Nanobody mutations against a Sphingomonadaceae acetyl esterase/lipase

The site on this acetyl esterase/lipase from Sphingomonadaceae mixes prolines and aliphatic side chains with acidic groups and exposed backbone. A nanobody has to cover the nonpolar patches without stranding the polar atoms beside them. All structures and outcomes here are computed, with each mutation's effect inferred from a predicted complex rather than measured.

Target sequence: MIVTSTAWAQTPSDNQHALIGPPQLHALPVTAPTLVEAYGPDPLQIGELRLPAGPGPFPVVMVIHGGCWTKGYETLAGTAPLASALTDKGVATWNIEYRQVGDTRGGWPGTFQDWGAALDHLRVLARTQPLDLKHVVTVGHSAGAHAALWLAARPRLPADSEVRGADPLKVSAAVAIDGPGDLRTLYGFDKDSRMRSRQCGTSTSAT

Starting nanobody: QVQLQESGGGLVQAGGSLRLSCAASGNIYSMAVAGWYRQAPGKEREFVAAINVLGGTNYADSVKGRFTISRDNAKNTVYLQMNSLKPEDTAVYYCASIAYGYWGQGTQVTVSS

The predicted pose of the binder on its target:
Amino acid sequence: MIVTSTAWAQTPSDNQHALIGPPQLHALPVTAPTLVEAYGPDPLQIGELRLPAGPGPFPVVMVIHGGCWTKGYETLAGTAPLASALTDKGVATWNIEYRQVGDTRGGWPGTFQDWGAALDHLRVLARTQPLDLKHVVTVGHSAGAHAALWLAARPRLPADSEVRGADPLKVSAAVAIDGPGDLRTLYGFDKDSRMRSRQCGTSTSAT
Amino acid sequence: QVQLQESGGGLVQAGGSLRLSCAASGNIYSMAVAGWYRQAPGKEREFVAAINVLGGTNYADSVKGRFTISRDNAKNTVYLQMNSLKPEDTAVYYCASIAYGYWGQGTQVTVSS
């Protein structure tokens, strides 16, 4: 009896599918950033600046990846294609990494402090780069959409808030891509200042 | 894509030292956050150390004070100096572009009693 099965030959092709993660994220066009800069001492406190052609000054889009703010879900590599495409349309992009839940000092307050510090670091970049800081937009994908919207509201936080920062950079607009539908519910505009998100399967009212 | 090549692994007695190197080529901007992970037989891959372009570092608790991560940006190379090695440090050590999820093929470190 001859058992001829192509099932034994499928393993090599299936192994390539098992390796789809980060390489698949990089299948879309990505341009090299103009520079990479740290906005803090933690290894994850970095961003990628992409400048379009021309002399500027350019309006700026800060790009914030999602992944439930949880280590292992998503990184700035996932938003690099979006940042590249926006840069091709004539805006500067600031695509950031940040500490997430599960990282050392990630979660509250570290994640929120990172979002604020990354945005405010545009002032440092503008000292040497042709950035128009009168026109700054935050754009977030998925759970990063919450960050984009929070950054627009950040200047309204009390001056003694540990996540506000001393001089929050003003945002002209915030854009949510596949983000929450009810911002009041997901922002948790209550006294706790804690962020809650239903999109990531977290407890809906535990805190 | 970035290509990562580890070197410097080998066999060493407990209490000894090794220095691992990771040479990066290709899209080296993806090495803005770089680091080392390790995998012992029968265990999951675990974090060892990370370093960013500014030199900010972070270490797993199990290696703090014994291991030092460093980088030479002119050579596009990341290093792991491993001192006071223990049998528990025996693993395949992987260099990583942490933010972009690229990995080297690994280098074996074996620490004998």

Numbering is sequential along each chain, not by an antibody scheme. All mutations are in the binder, and the starting design is the first lead.

Mutant 1. If Asn58Val is introduced, binding is predicted to weaken sharply. In CDR2, Asn58 rests on target Pro43 and hydrogen-bonds to target Thr104. With valine, no reliable complex emerges. A branched, nonpolar group may suit this partly polar spot poorly.

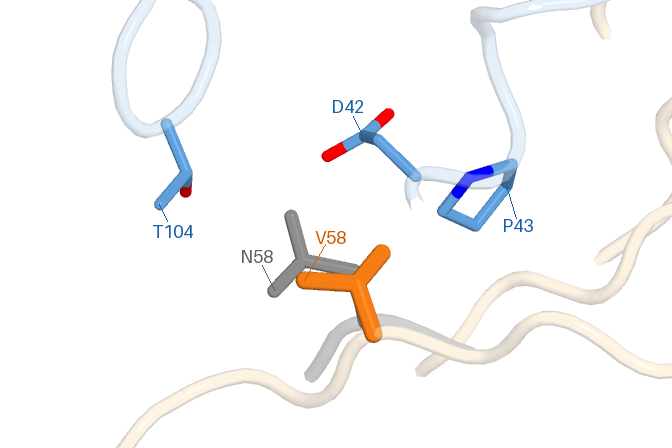
Asn58Val near target Asp42, Pro43 and Thr104, with the old side chain gray, the new one orange and target residues blue. Throughout, dashed lines are the polar contacts of just the one model drawn; the description keeps to bonds found in a majority of the models.

Mutant 2. The modeling suggests that Ala50Trp greatly loosens binding. The methyl of Ala50, in CDR2, lies against target Pro43, whereas the tryptophan version has no dependable placement. The indole probably needs more room than the proline leaves.

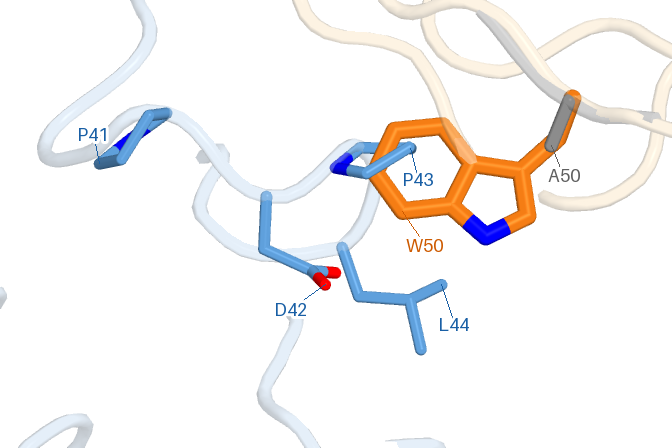
Ala50Trp laid onto the earlier design's pose, beside target Pro41, Asp42, Pro43 and Leu44.

Mutant 3. The predicted verdict on Asn58Tyr is much reduced binding. A rigid ring replaces the amide that touches target Pro43 and Thr104, and the docking becomes uncertain. Tyrosine can also hydrogen-bond, so shape may matter here as well as polarity.

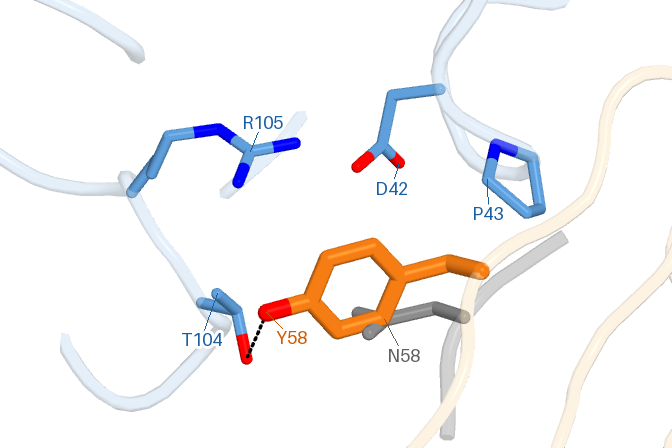
Asn58Tyr with target Asp42, Pro43, Thr104 and Arg105.

Mutant 4. With Ala99Tyr, binding is expected to fall steeply. In CDR3, Ala99 touches target Leu76 and makes a backbone hydrogen bond to target Thr75. The mutant finds no convincing pose, perhaps because the ring cannot fit while the backbone stays that close.

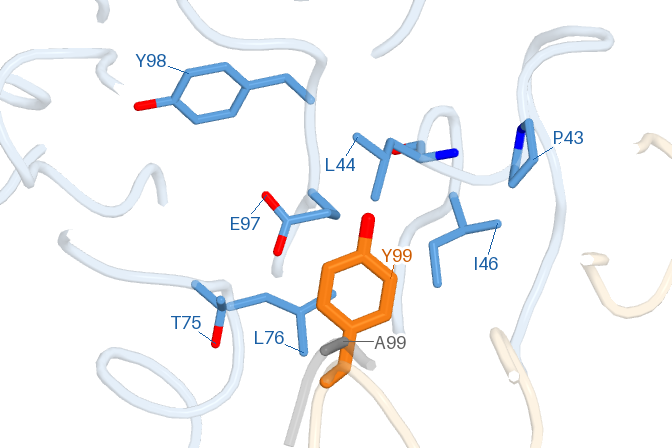
Ala99Tyr superimposed on the earlier pose, among target Leu44, Thr75, Leu76 and Glu97.

Mutant 5. The modeled complex suggests that Ala99Val tightens binding. Valine keeps both the backbone bond to target Thr75 and the contact with target Leu76. Since its partners are unchanged, the gain plausibly comes from a snugger nonpolar fit. This mutant becomes the current lead.

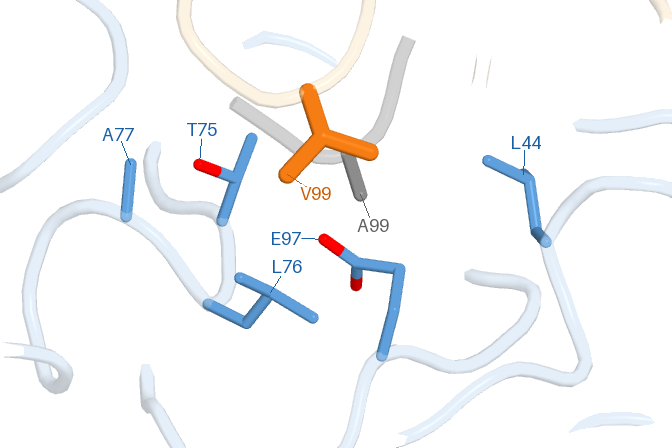
Ala99Val with target Leu44, Thr75, Leu76, Ala77 and Glu97.

Mutant 6. For Val33Pro, the computed verdict is far weaker binding. Val33 in CDR1 sits against target Pro43 and Ile46, and no credible complex forms with proline. Though also nonpolar, proline removes a backbone NH and restricts the chain, which could distort this contact.

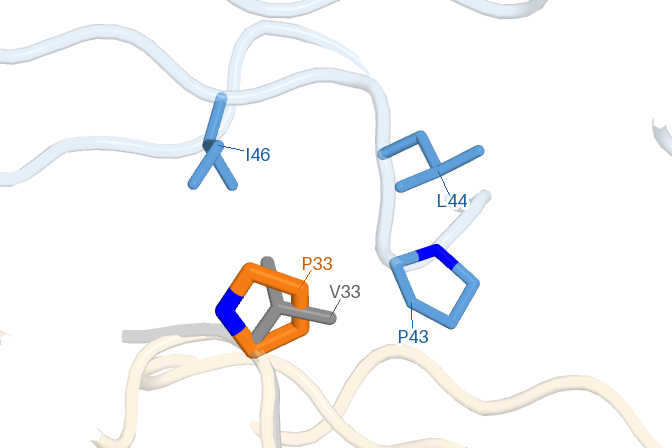
Val33Pro beside target Pro43, Leu44 and Ile46.

Mutant 7. If Leu54Asn/Tyr100Asp is introduced, predicted binding drops heavily. In the current lead, Leu54 of CDR2 touches target Ala38, while Tyr100 of CDR3 hydrogen-bonds to target Glu48 and covers Leu76 and Ala77. The mutant cannot be placed reliably. Aspartate would give up the ring and bring negative charge toward Glu48, a plausible cause, though the pair does not isolate it.

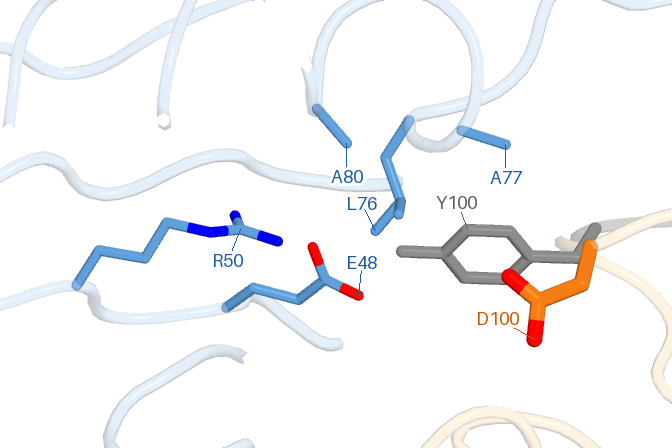
Tyr100Asp laid onto the earlier pose, with target Glu48, Arg50, Leu76 and Ala77.

Mutant 8. The model suggests that Ala50Met/Gly56Phe loosens binding. Met50 reaches target Leu44 as well as Pro43. In CDR2, Gly56 only grazes target Pro41 and Pro43, whereas Phe56 lies on Ala38 and Pro41. The binder shifts: its Asn52 trades a hydrogen bond to the target's Asp42 backbone for one to Pro43, its Tyr29 moves from target Ala32 to Val36, and its Ala32 loses Val36. The added bulk seems to displace existing contacts, but neither mutation can be singled out.

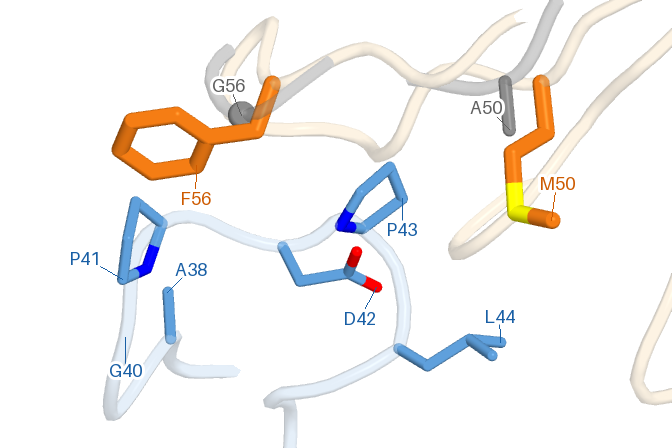
Ala50Met/Gly56Phe with target Ala38, Pro41, Pro43 and Leu44.

Mutant 9. The predicted verdict on Gly56Asn is essentially unchanged binding. Unlike glycine, asparagine settles against target Pro41 and hydrogen-bonds to the Gly40 backbone. However, the bonds from binder Asn52 to target Asp42 and from binder Asn58 to target Thr104 disappear. Gains and losses may cancel, and the current lead stays.

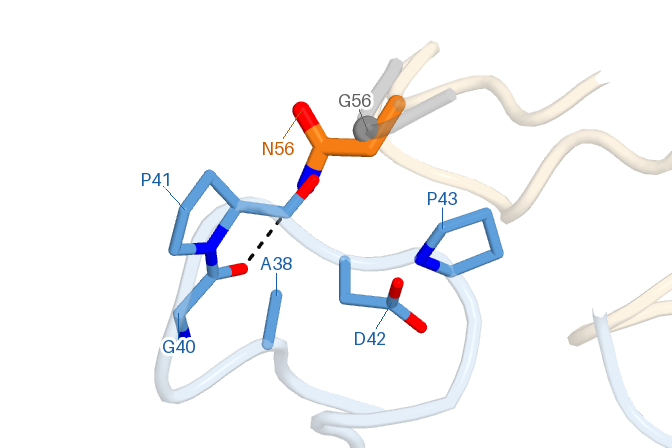
Gly56Asn near target Gly40, Pro41, Asp42 and Pro43.

Mutant 10. If Gly101Asp goes in, binding is expected to weaken. Gly101 in CDR3 just brushes target Pro12 and Gln16. Aspartate finds no stable partner, and the pose shifts. The contacts explain little, although losing glycine's flexibility might alter the loop.

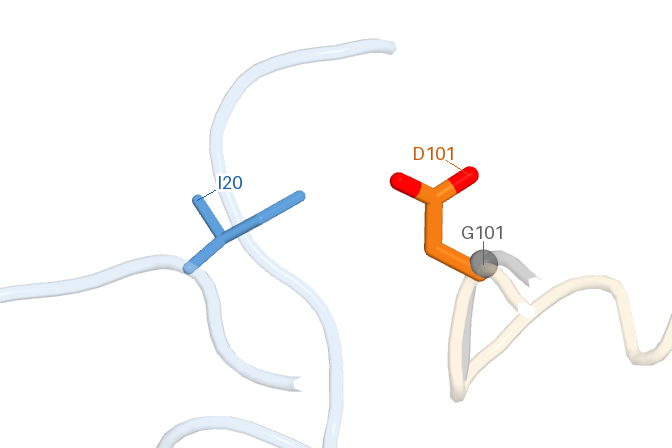
Gly101Asp with target Ile20.

Mutant 11. The modeling suggests that Ala50Leu loosens binding severely. In place of alanine's contact with target Pro43, there is no trustworthy pose. Tryptophan behaves similarly, and flexible methionine keeps a pose only in a poorer double mutant, so space here appears limited.

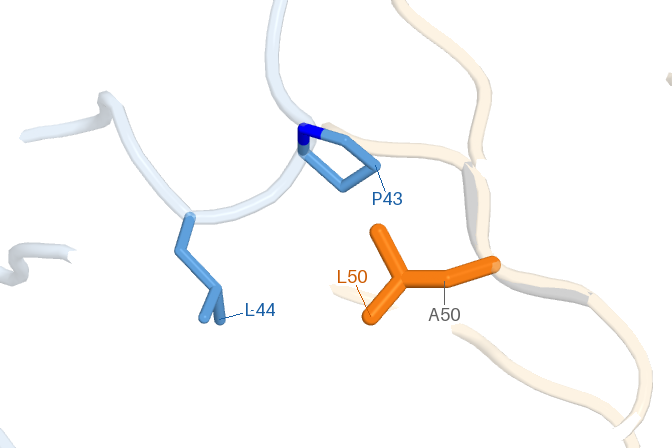
Ala50Leu overlaid on the earlier pose, next to target Pro43 and Leu44.

Mutant 12. Tyr29Glu receives a computed verdict of greatly reduced binding. The Tyr29 ring in CDR1 lies on target Ala32 and Pro33, and with glutamate the docking is unresolved. A carboxylate is probably a poor cover for this nonpolar patch, especially with target Glu48 nearby.

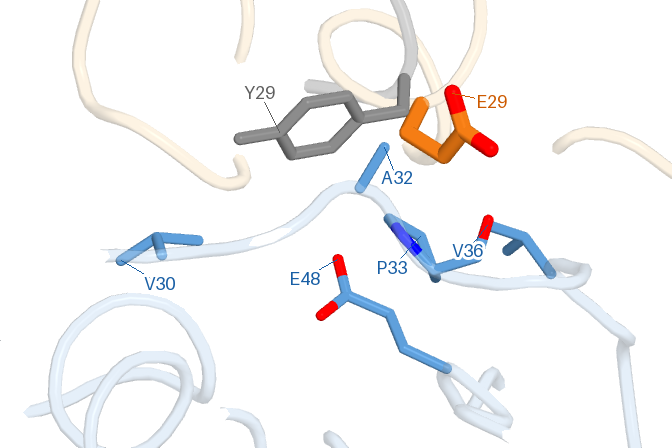
Tyr29Glu laid onto the earlier pose, with target Ala32, Pro33, Val36 and Glu48.

Mutant 13. If Asn52Gln/Leu54Asn is introduced, predicted binding stays about the same. Gln52 keeps asparagine's contacts with target Pro43, Ile46 and the Asp42 backbone, and adds a hydrogen bond to the Gly40 backbone. Asn54 still touches target Ala38, while binder Asn58 loses its bond to Thr104. The pair is not kept, but tolerance of Asn54 here points toward Tyr100Asp as the trouble in mutant 7.

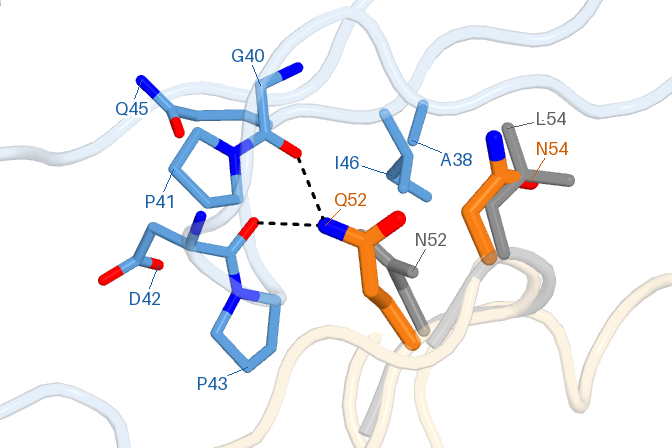
Asn52Gln/Leu54Asn with target Ala38, Gly40, Asp42, Pro43 and Ile46.

Mutant 14. The modeled complex suggests that Thr57Leu/Asn58Arg leaves binding roughly unchanged. Leu57, like threonine, only skims target Pro41 and Pro43. In a shifted pose, Arg58 stays on Pro43 and replaces the Thr104 bond with salt bridges to target Asp42 and Asp103. It also approaches target Lys71, whose like charge may offset them. A flexible polar chain seems acceptable at 58, but the current lead stands.

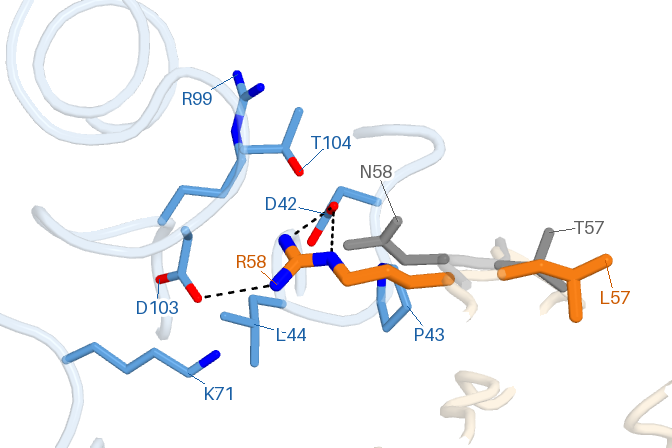
Thr57Leu/Asn58Arg among target Asp42, Pro43, Lys71, Asp103 and Thr104.

Mutant 15. The predicted verdict on Ser30Arg/Val99Ile is improved binding. In CDR1, Ser30 has no lasting contact, and Arg30 only brushes target Val30. Ile99 retains target Thr75 and Leu76 and also reaches Glu97 as the pose shifts. Fuller packing at 99 is plausible, but the two effects are not separated. Both mutations enter the current lead.

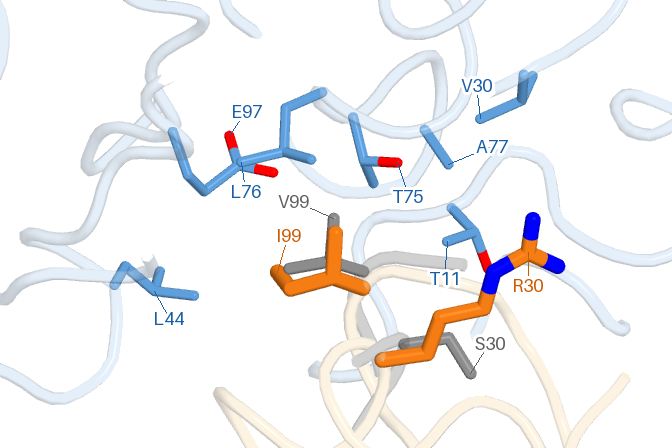
Ser30Arg/Val99Ile with target Val30, Thr75, Leu76 and Glu97.

Mutant 16. With Leu54Ala added, binding is predicted to improve. Leucine presses on target Ala38, while alanine hardly reaches it. No new contact explains the gain, though a smaller group may let CDR2 settle more easily. The mutation joins the current lead.

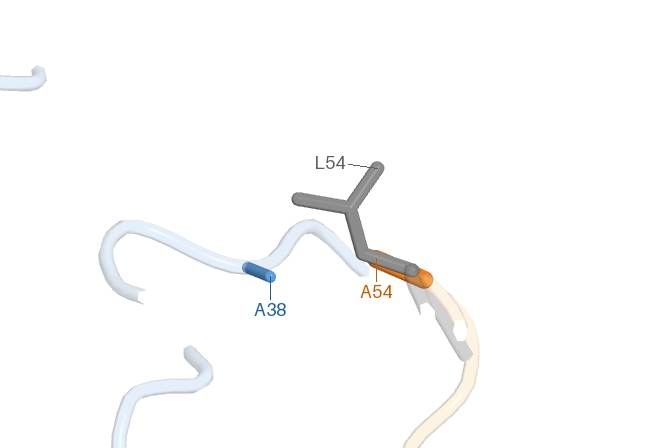
Leu54Ala beside target Ala38.

Mutant 17. The model suggests that Tyr29Asp/Ile99Val markedly loosens binding. Tyr29 covers target Ala32, Pro33 and Glu48, but Asp29 only skims Ala32, Pro33 and Val36. Val99 keeps all of isoleucine's partners. The pose shifts, and binder Trp103 leaves target Pro12. Because valine served earlier and Tyr29Glu was damaging alone, Tyr29Asp is the likelier cause.

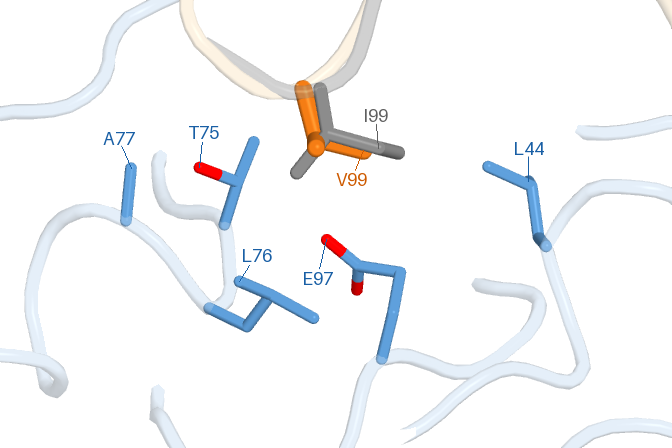
Ile99Val with target Leu44, Thr75, Leu76, Ala77 and Glu97.

The best design is mutant 16, which carries Ser30Arg/Leu54Ala/Ala99Ile relative to the start. Its interface is confidently modeled, and it is predicted to bind far better than the starting nanobody.

Final sequence: QVQLQESGGGLVQAGGSLRLSCAASGNIYRMAVAGWYRQAPGKEREFVAAINVAGGTNYADSVKGRFTISRDNAKNTVYLQMNSLKPEDTAVYYCASIIYGYWGQGTQVTVSS

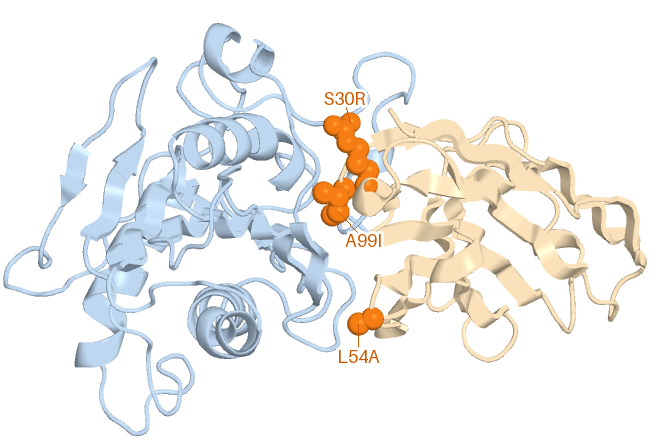
The whole final complex, with the target pale blue, the binder pale orange and side chains that differ from the start as orange spheres.

For this target, the predictions favor close nonpolar packing secured by a few hydrogen bonds. Binder Tyr29 covers target Ala32 and Pro33. Around target Pro43, the preferred set is Val33, a small Ala50, an amide at 52 to bond with the Asp42 backbone, and a polar residue at 58, whose bond to Thr104 appears dispensable. Alanine is favored over leucine at 54.

In CDR3, a branched aliphatic residue at 99 packs against target Leu76 while its backbone bonds to Thr75. Tyr100 covers target Leu76 and Ala77 and hydrogen-bonds to Glu48 and, through backbone, to His17. The framework also contributes, with binder Tyr37 and Phe47 on target Trp8, and binder Arg45 and Trp103 on target Pro12.

The predictions disfavor acidic residues at 29, 101 and probably 100, bulk at 50, proline at 33, valine or tyrosine at 58, and tyrosine at 99. Extra hydrogen bonds or salt bridges from CDR2 bring no clear predicted gain when existing bonds are lost in exchange.